# A nanobody on a helical face of a DUF7344 protein

The surface this nanobody covers is mostly helical, with exposed leucines and histidines set among negatively charged glutamates. It belongs to a DUF7344 domain-containing protein from Natronococcus, and the sequence shown may be just one domain.

Target sequence: MSWAKGNKSRQKIESACKLDEALTLFSNNLRRQLLESLSKNTTEKTEAVALEDIEWKTEYTESVLLELHHTHLPKLSTVGYIEWEEEAGEVRRGPNFDEIEPLTVLVDEHRDKLPGSPS

Starting nanobody: QVQLQESGGGLVQAGGSLRLSCAASGSISRDDLIGWYRQAPGKEREFVAAIIRGNFKAYADSVKGRFTISRDNAKNTVYLQMNSLKPEDTAVYYCAVMNPETKEYDYWGQGTQVTVSS

Folding the sequences together gives this model.
Amino acid sequence: MSWAKGNKSRQKIESACKLDEALTLFSNNLRRQLLESLSKNTTEKTEAVALEDIEWKTEYTESVLLELHHTHLPKLSTVGYIEWEEEAGEVRRGPNFDEIEPLTVLVDEHRDKLPGSPS
Amino acid sequence: QVQLQESGGGLVQAGGSLRLSCAASGSISRDDLIGWYRQAPGKEREFVAAIIRGNFKAYADSVKGRFTISRDNAKNTVYLQMNSLKPEDTAVYYCAVMNPETKEYDYWGQGTQVTVSS
Repeated sequence: MSWAKGNKSRQKIESACKLDEALTLFSNNLRRQLLESLSKNTTEKTEAVALEDIEWKTEYTESVLLELHHTHLPKLSTVGYIEWEEEAGEVRRGPNFDEIEPLTVLVDEHRDKLPGSPS
Repeated sequence: QVQLQESGGGLVQAGGSLRLSCAASGSISRDDLIGWYRQAPGKEREFVAAIIRGNFKAYADSVKGRFTISRDNAKNTVYLQMNSLKPEDTAVYYCAVMNPETKEYDYWGQGTQVTVSS
């Protein structure tokens, strides 16, 4: 039942860093849409989603394609929130997806109270 | 350093199909964005479709479900399959390669005319 003093302090520091990282990666609309799609449309880590099948809330133009390919997918993959199959144009939940998924659930549950509510 | 040549344009009746090709000479990376644009008389050039690698694709809303972009890296060629053509699709179609660093299209083809009659 007791925790070592050093372990508790390290866990608090690591948890704060993980939350800061999750909030940082969550601060972009395209990254949020991707993470929401994975949270809602997959139940297993092996289940992939094709990027072109995502219901993007913005027009899926060449600009969005470029941002996803060169910026957002690499960022999310590096921190382990997604696994990106570049040749297939598919993504799946990464090993650290559980660290950011609660933010997607929280936003979805309170969508009506947030800026940019759907009509 | 890269030259692009479109082909496959022509006259077709509404509801018909055409397949455009864009052959590239020179070095292009599979990570380069290759796109199709079109320009109708008196209108600004507009985005049609784009592809990175082989399966990372985007389409303008006006053509989604009717047009399919594909790429043959071995032949250095990009294709645009255009089905269910409408008179509103009448335009000169251009392919282009975007420089990922500047996010500007550095290389454009000469264009191929597509005319859809009612």

Every structure here, and every verdict on whether binding rises, falls or holds, comes from computation rather than measurement. Numbering is sequential along each chain, not by an antibody scheme. Each design is built from and compared with the reference, the best design so far. Mutated residues are always the binder's, and the partners they touch are the target's.

## The binding loops along the helix

Q: Binder Leu33 in CDR1 rests on target Glu62 and Leu66, while in CDR2, Ala50 touches Glu62 and Ile52 meets Leu65 and His69. What do L33V, A50G and I52T do together?

A: They are predicted to be very harmful, and no reliable complex emerges. All three shrink a side chain, probably removing nonpolar contact, but their effects cannot be separated.

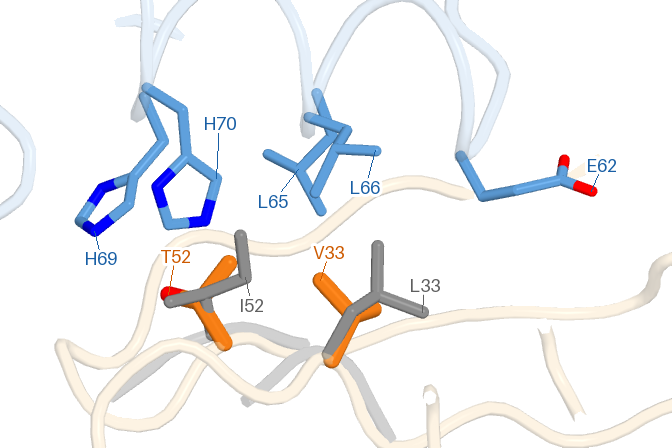
I52T and L33V near target Glu62, Leu65, Leu66 and His69, with old side chains gray, new ones orange and target residues blue. Each close-up shows one of several predicted models, with close polar atoms joined by dashes; some don't hold up in repeat predictions, and the text doesn't count them.

Q: Pro100 in CDR3 lies against His70. How does P100T fare?

A: It is predicted to be harmless. Threonine touches Leu66 and His70, hydrogen-bonding to the latter, and binder Asn55 and Lys57 gain backbone hydrogen bonds to Glu87 and Tyr60. These extra contacts bring no clear advantage, so proline stays.

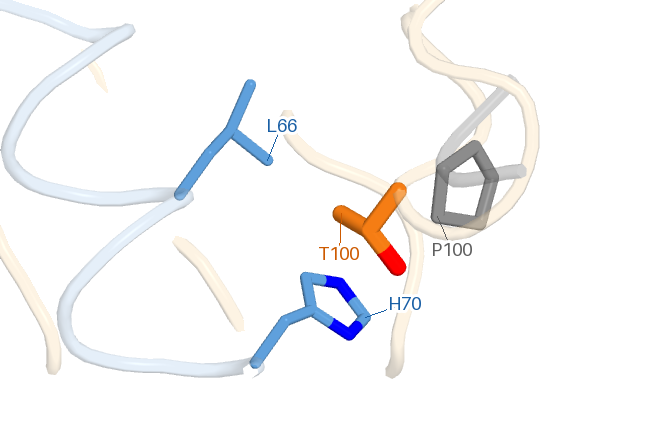
P100T with target Leu66 and His70.

Q: Ala50 touches Glu62, Asn55 hydrogen-bonds to the Glu87 backbone, and Lys103 leans on Leu66. What follows from A50K, N55R and K103F?

A: The design comes out far behind in the prediction, with its placement uncertain. Positive charge might seem suited to an acidic surface, but lysine may be too long for the space at 50. The other mutations could also be responsible.

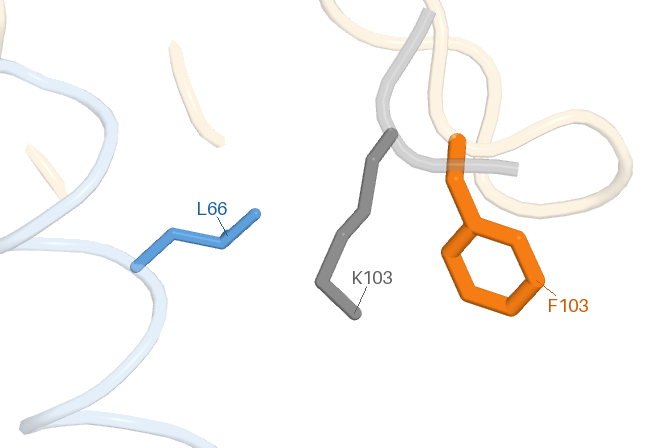
K103F beside target Leu66.

Q: Leu33 covers parts of Glu62 and Leu66. What happens with L33G alone?

A: This is a much poorer predicted binder, with no dependable pose. Glycine removes the whole side chain, so the likely cost is lost packing against the helix, perhaps with a looser loop.

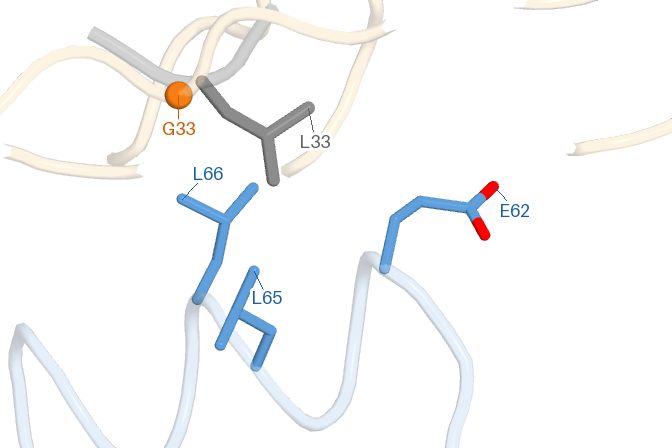
L33G facing target Glu62, Leu65 and Leu66.

## The CDR2 turn and its neighbors

Q: Asn55 makes a hydrogen bond to the backbone of Glu87. How does the similarly shaped N55D compare?

A: It is predicted to be harmful, and the docking becomes uncertain. Aspartate cannot donate a side-chain hydrogen bond, and its negative charge is probably unwelcome near target Glu86 and Glu87.

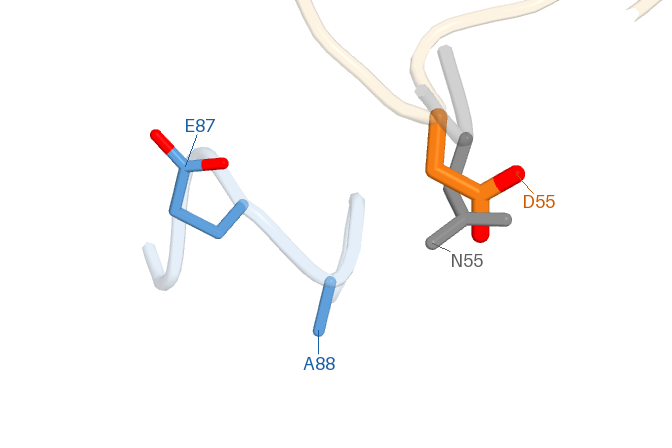
N55D next to target Glu87 and Ala88.

Q: Phe56 sits in a pocket formed by Leu51, Leu65, Leu68, His69 and Leu73. Leu33 touches Glu62 and Leu66, and Ala50 touches Glu62. What comes of L33H, A50G and F56Y?

A: The prediction puts this design far behind and settles on no clear arrangement. A hydroxyl among leucines could be costly, as could a polar ring at 33, but neither is tested alone.

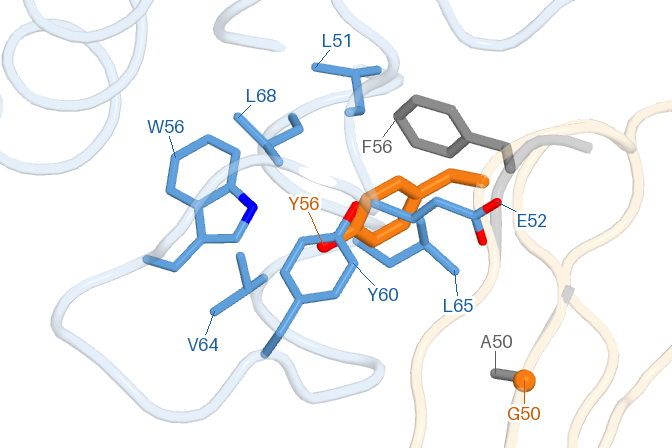
F56Y and A50G, with target residues including Leu51, Tyr60, Leu65 and Leu68.

Q: Ala58 contacts Tyr60 and Leu65, Leu33 contacts Glu62 and Leu66, and Lys103 also reaches Leu66. What about L33R, A58M and K103M?

A: The combination is predicted to be very harmful, leaving no trustworthy model of the complex. Arginine could pair with Glu62, yet it also brings bulk and charge against Leu66, which is one possible cause among three.

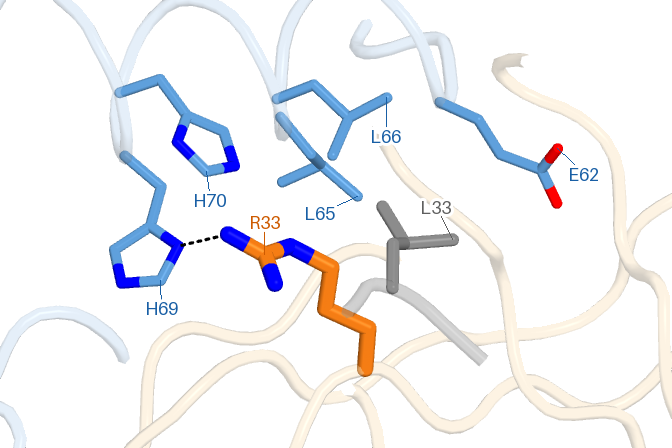
L33R near target Glu62, Leu65 and Leu66.

Q: Asn55 bonds to the Glu87 backbone, and Ala58 rests on Tyr60 and Leu65. What is the effect of N55H with A58L?

A: This is a better predicted binder and becomes the reference. His55 keeps the hydrogen bond while lying against Glu87, Ala88 and Gly89, and Leu58 spans Tyr60, Thr61 and Glu62. Elsewhere, binder Asp31 gains a hydrogen bond to His69 and Met98 reaches Glu62, while Pro100 leaves His70 and Lys103 leaves Leu66. Covering more surface plausibly explains the gain, though the credit belongs to the pair.

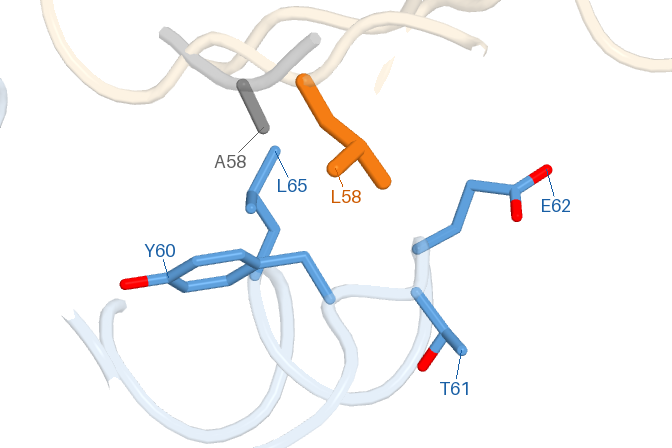
A58L against target Tyr60, Thr61, Glu62 and Leu65.

Q: Asp31 hydrogen-bonds to His69 and, through its backbone, to His70, and lies near the like-charged Glu86. His55 lines Glu87 through Gly89. How do D31Y and H55W perform?

A: They come out far behind in the prediction, without a convincing bound position. Either larger ring may crowd the site or disrupt a hydrogen bond.

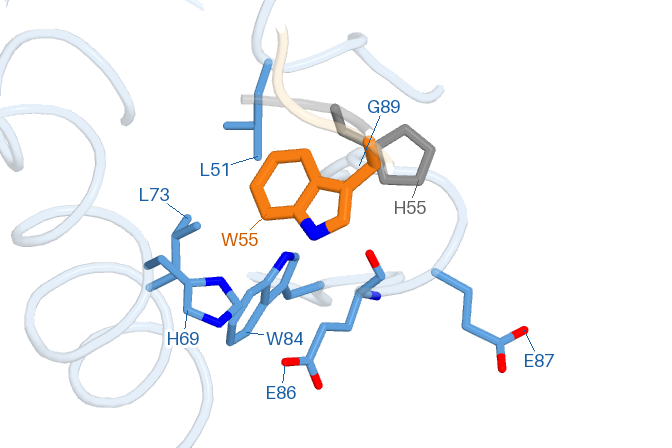
H55W among target His69, Trp84, Glu86, Glu87 and Gly89.

## CDR3 and the leucine-rich patch

Q: In the current reference, Pro100 touches Leu66. What does P100K do?

A: Predicted binding is essentially unchanged, and the reference stays. Lysine only grazes Leu66 and His70, and binder Arg53 loses its packing against Glu86. Position 100 appears to be peripheral.

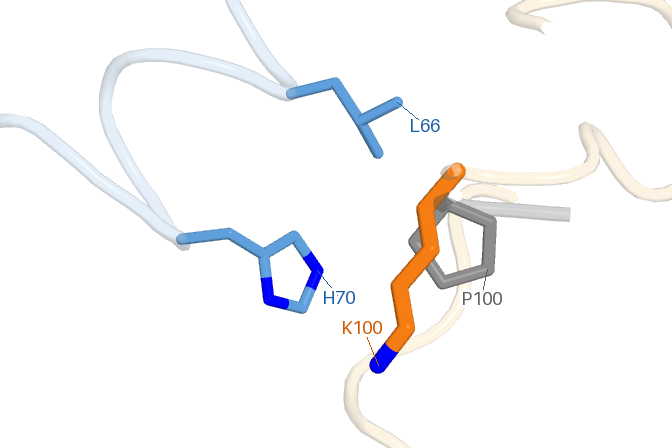
P100K near target Leu66 and His70.

Q: Leu58 lies across Tyr60, Thr61 and Glu62. What is the result of L58P?

A: The mutation is predicted to be very harmful, and the nanobody cannot be placed reliably. Proline has less reach and no backbone NH, so it may both lose packing and distort the strand leaving CDR2.

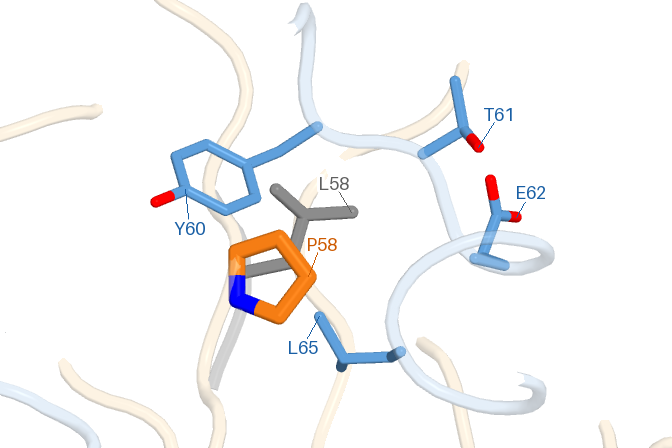
L58P beside target Tyr60, Thr61, Glu62 and Leu65.

Q: Phe56 occupies the pocket around Leu65 and Leu68, and Lys103 now forms a salt bridge with Glu67. How do F56L and K103G fare?

A: The result is a much poorer predicted binder with an unresolved pose. Leucine is hydrophobic but may fit the pocket badly, and glycine cannot form the salt bridge. Either could account for the drop.

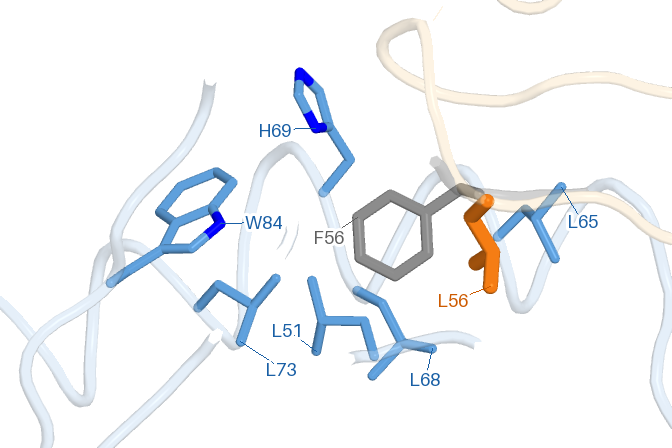
F56L amid target Leu51, Leu65, Leu68, His69 and Leu73.

Q: Leu58 contacts Tyr60 through Glu62, and Tyr105 both touches and hydrogen-bonds to Glu62. What happens with L58R and Y105R?

A: This design falls far behind in the prediction and yields no credible complex. Opposite charge alone is apparently not enough here, perhaps because flexible arginines cannot reproduce the packing of leucine and tyrosine.

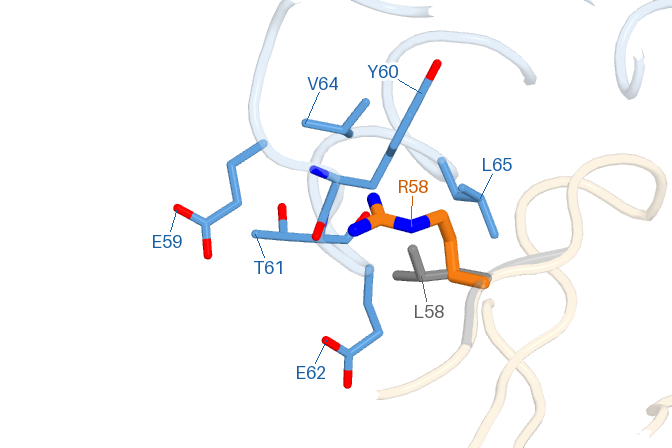
L58R near target Glu59, Tyr60, Thr61 and Glu62.

## Around target His69 and Glu62

Q: Asp31 bonds to His69 and His70 near Glu86. Arg53 touches His69 and forms salt bridges with Glu86 and Glu87, while Phe56 fills the leucine pocket. What do D31H, R53N and F56M bring?

A: Together they are predicted to be helpful, and all three carry forward. His31 keeps both hydrogen bonds without a negative charge near Glu86. Asn53 still touches His69 and hydrogen-bonds to Glu86, and Met56 meets the same pocket residues as phenylalanine. Binder Arg30 switches its salt bridge from Glu87 to Glu86, and Ile52 loses a contact with Leu66. Reduced repulsion and methionine's adaptable shape may contribute, but no mutation is isolated.

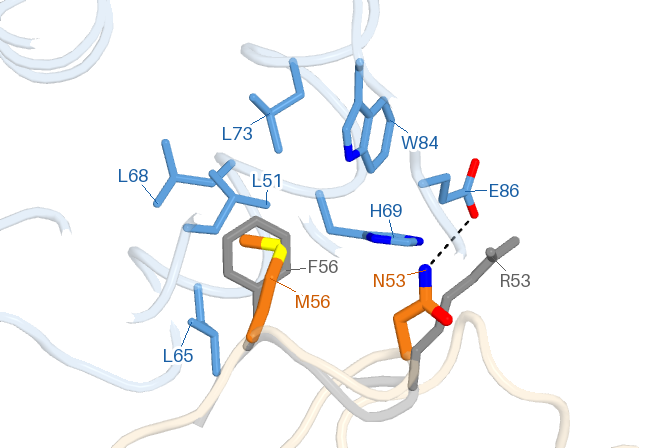
F56M and R53N with target Leu51, Leu65, Leu68, His69 and Glu86.

Q: Leu33 now reaches Glu62, Leu65 and Leu66, and Tyr105 still bonds to Glu62. What comes of L33G with Y105L?

A: The pair is predicted to be very harmful, with no well-defined binding mode. L33G alone has a large effect in the starting design, so it may suffice here, although leucine at 105 also lacks tyrosine's hydrogen-bonding hydroxyl.

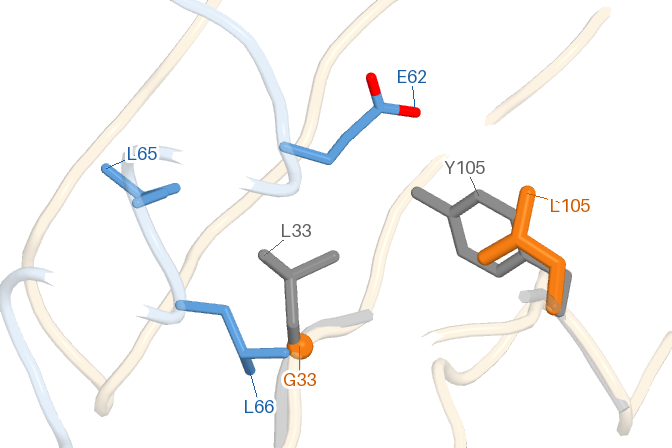
L33G and Y105L around target Glu62, Leu65 and Leu66.

Q: Ala50 only brushes Glu62 and Leu65, whereas Tyr105 holds Glu62 with its ring and hydroxyl. How do A50D and Y105D compare?

A: They make a far poorer predicted binder, whose orientation is uncertain. Two new carboxylates near Glu62 probably repel it, and the tyrosine's contribution is lost as well.

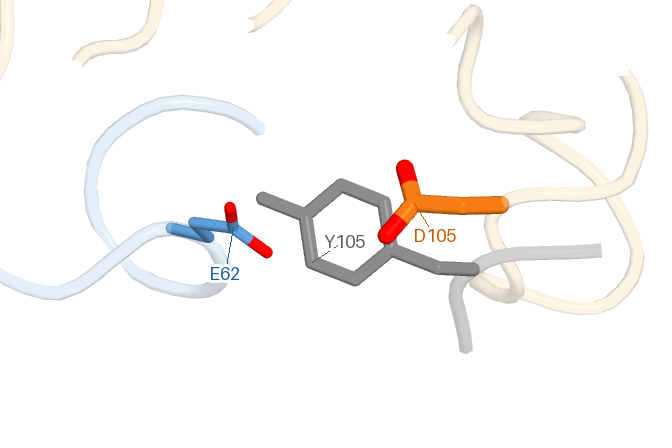
Y105D beside target Glu62.

## The loop tips and the CDR2 backbone

Q: Pro100 makes only glancing contact with Leu66 in this reference. What does P100K do in this setting?

A: It is predicted to be harmless and is not adopted. Lysine now rests on His70, but contact there again seems to matter little.

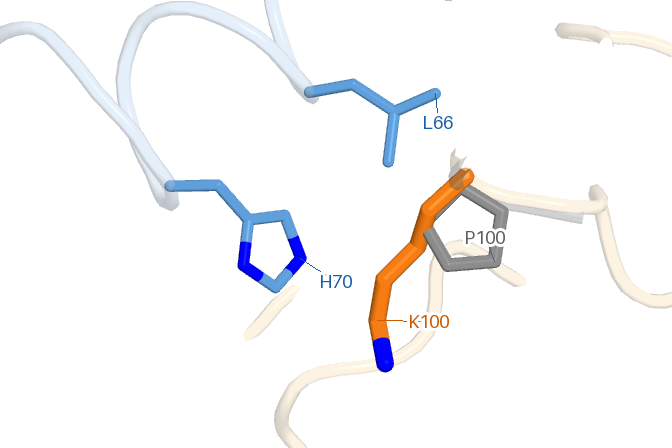
P100K alongside target Leu66 and His70.

Q: Ile52 presses on Leu65 and His69, while Lys57 skims Glu52, Tyr60 and Leu65. What follows from I52P and K57Y?

A: The design comes out far behind in the prediction, lacking a believable pose. Proline may bend CDR2 and disturb its packing, though a role for the tyrosine cannot be excluded.

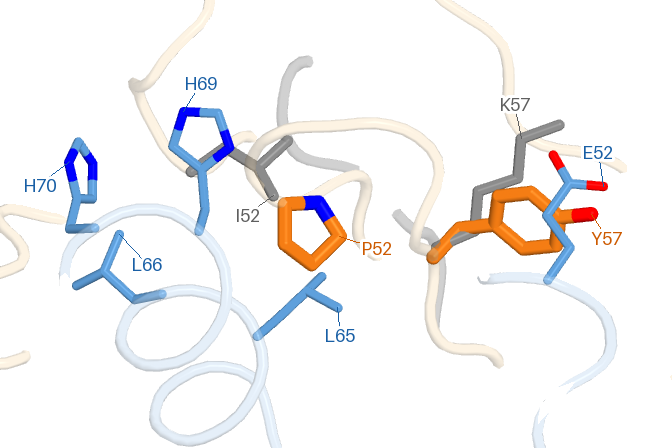
I52P and K57Y near target Glu52, Leu65 and His69.

Q: Gly54 in CDR2 has no lasting contact with the target. What is the effect of G54A?

A: It is predicted to be helpful and joins the reference. Alanine makes no persistent contact either, so contacts do not explain the gain. Its methyl group might steady the loop by limiting backbone freedom.

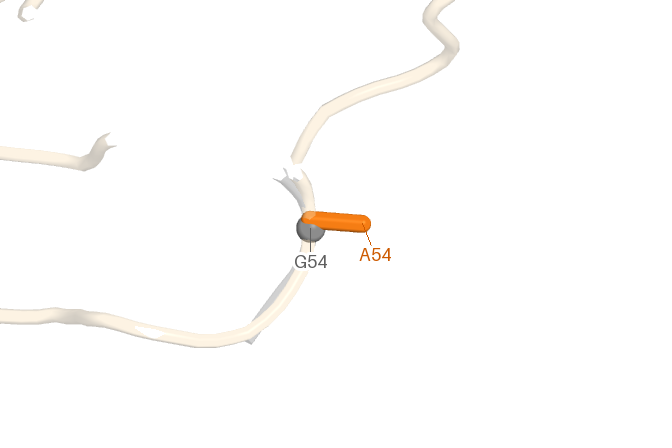
G54A, with no target residue near enough to be drawn.

## What this surface asks of a binder

The best design overall carries D31H, R53N, G54A, N55H, F56M and A58L. It is a far better predicted binder than the starting nanobody, although its modelled interface is only moderately confident.

Final nanobody: QVQLQESGGGLVQAGGSLRLSCAASGSISRHDLIGWYRQAPGKEREFVAAIINAHMKLYADSVKGRFTISRDNAKNTVYLQMNSLKPEDTAVYYCAVMNPETKEYDYWGQGTQVTVSS

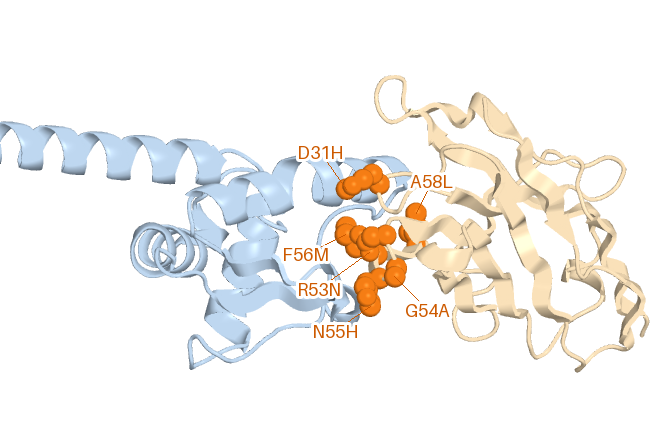
The whole final complex, with the target pale blue, the binder pale orange and side chains that differ from the start as orange spheres.

The predictions favor a nonpolar center: binder Leu33 and Ile52 against the helix bearing target Leu65 and Leu66, Met56 in the leucine pocket, and Leu58 across target Tyr60 to Glu62. Target Glu62 is surrounded by binder Phe47 and Met98, with hydrogen bonds from Tyr37 and Tyr105.

Around that center, they favor modestly sized hydrogen-bonding side chains, with binder His31 and Asn53 at target His69, and His55 at the target Glu87 backbone. Binder Arg30 and Lys103 supply salt bridges to target Glu86 and Glu67. Alanine is preferred to glycine at binder position 54, while 100 accepts proline, threonine or lysine.

The clearest things to avoid in the binder are glycine at 33, aspartate at 55 and proline at 58, each predicted to be harmful on its own. Evidence from combined mutations is less certain, but it also argues against replacing Ala50, Ile52 or Tyr105, and against trading packing for charge simply because the target is acidic.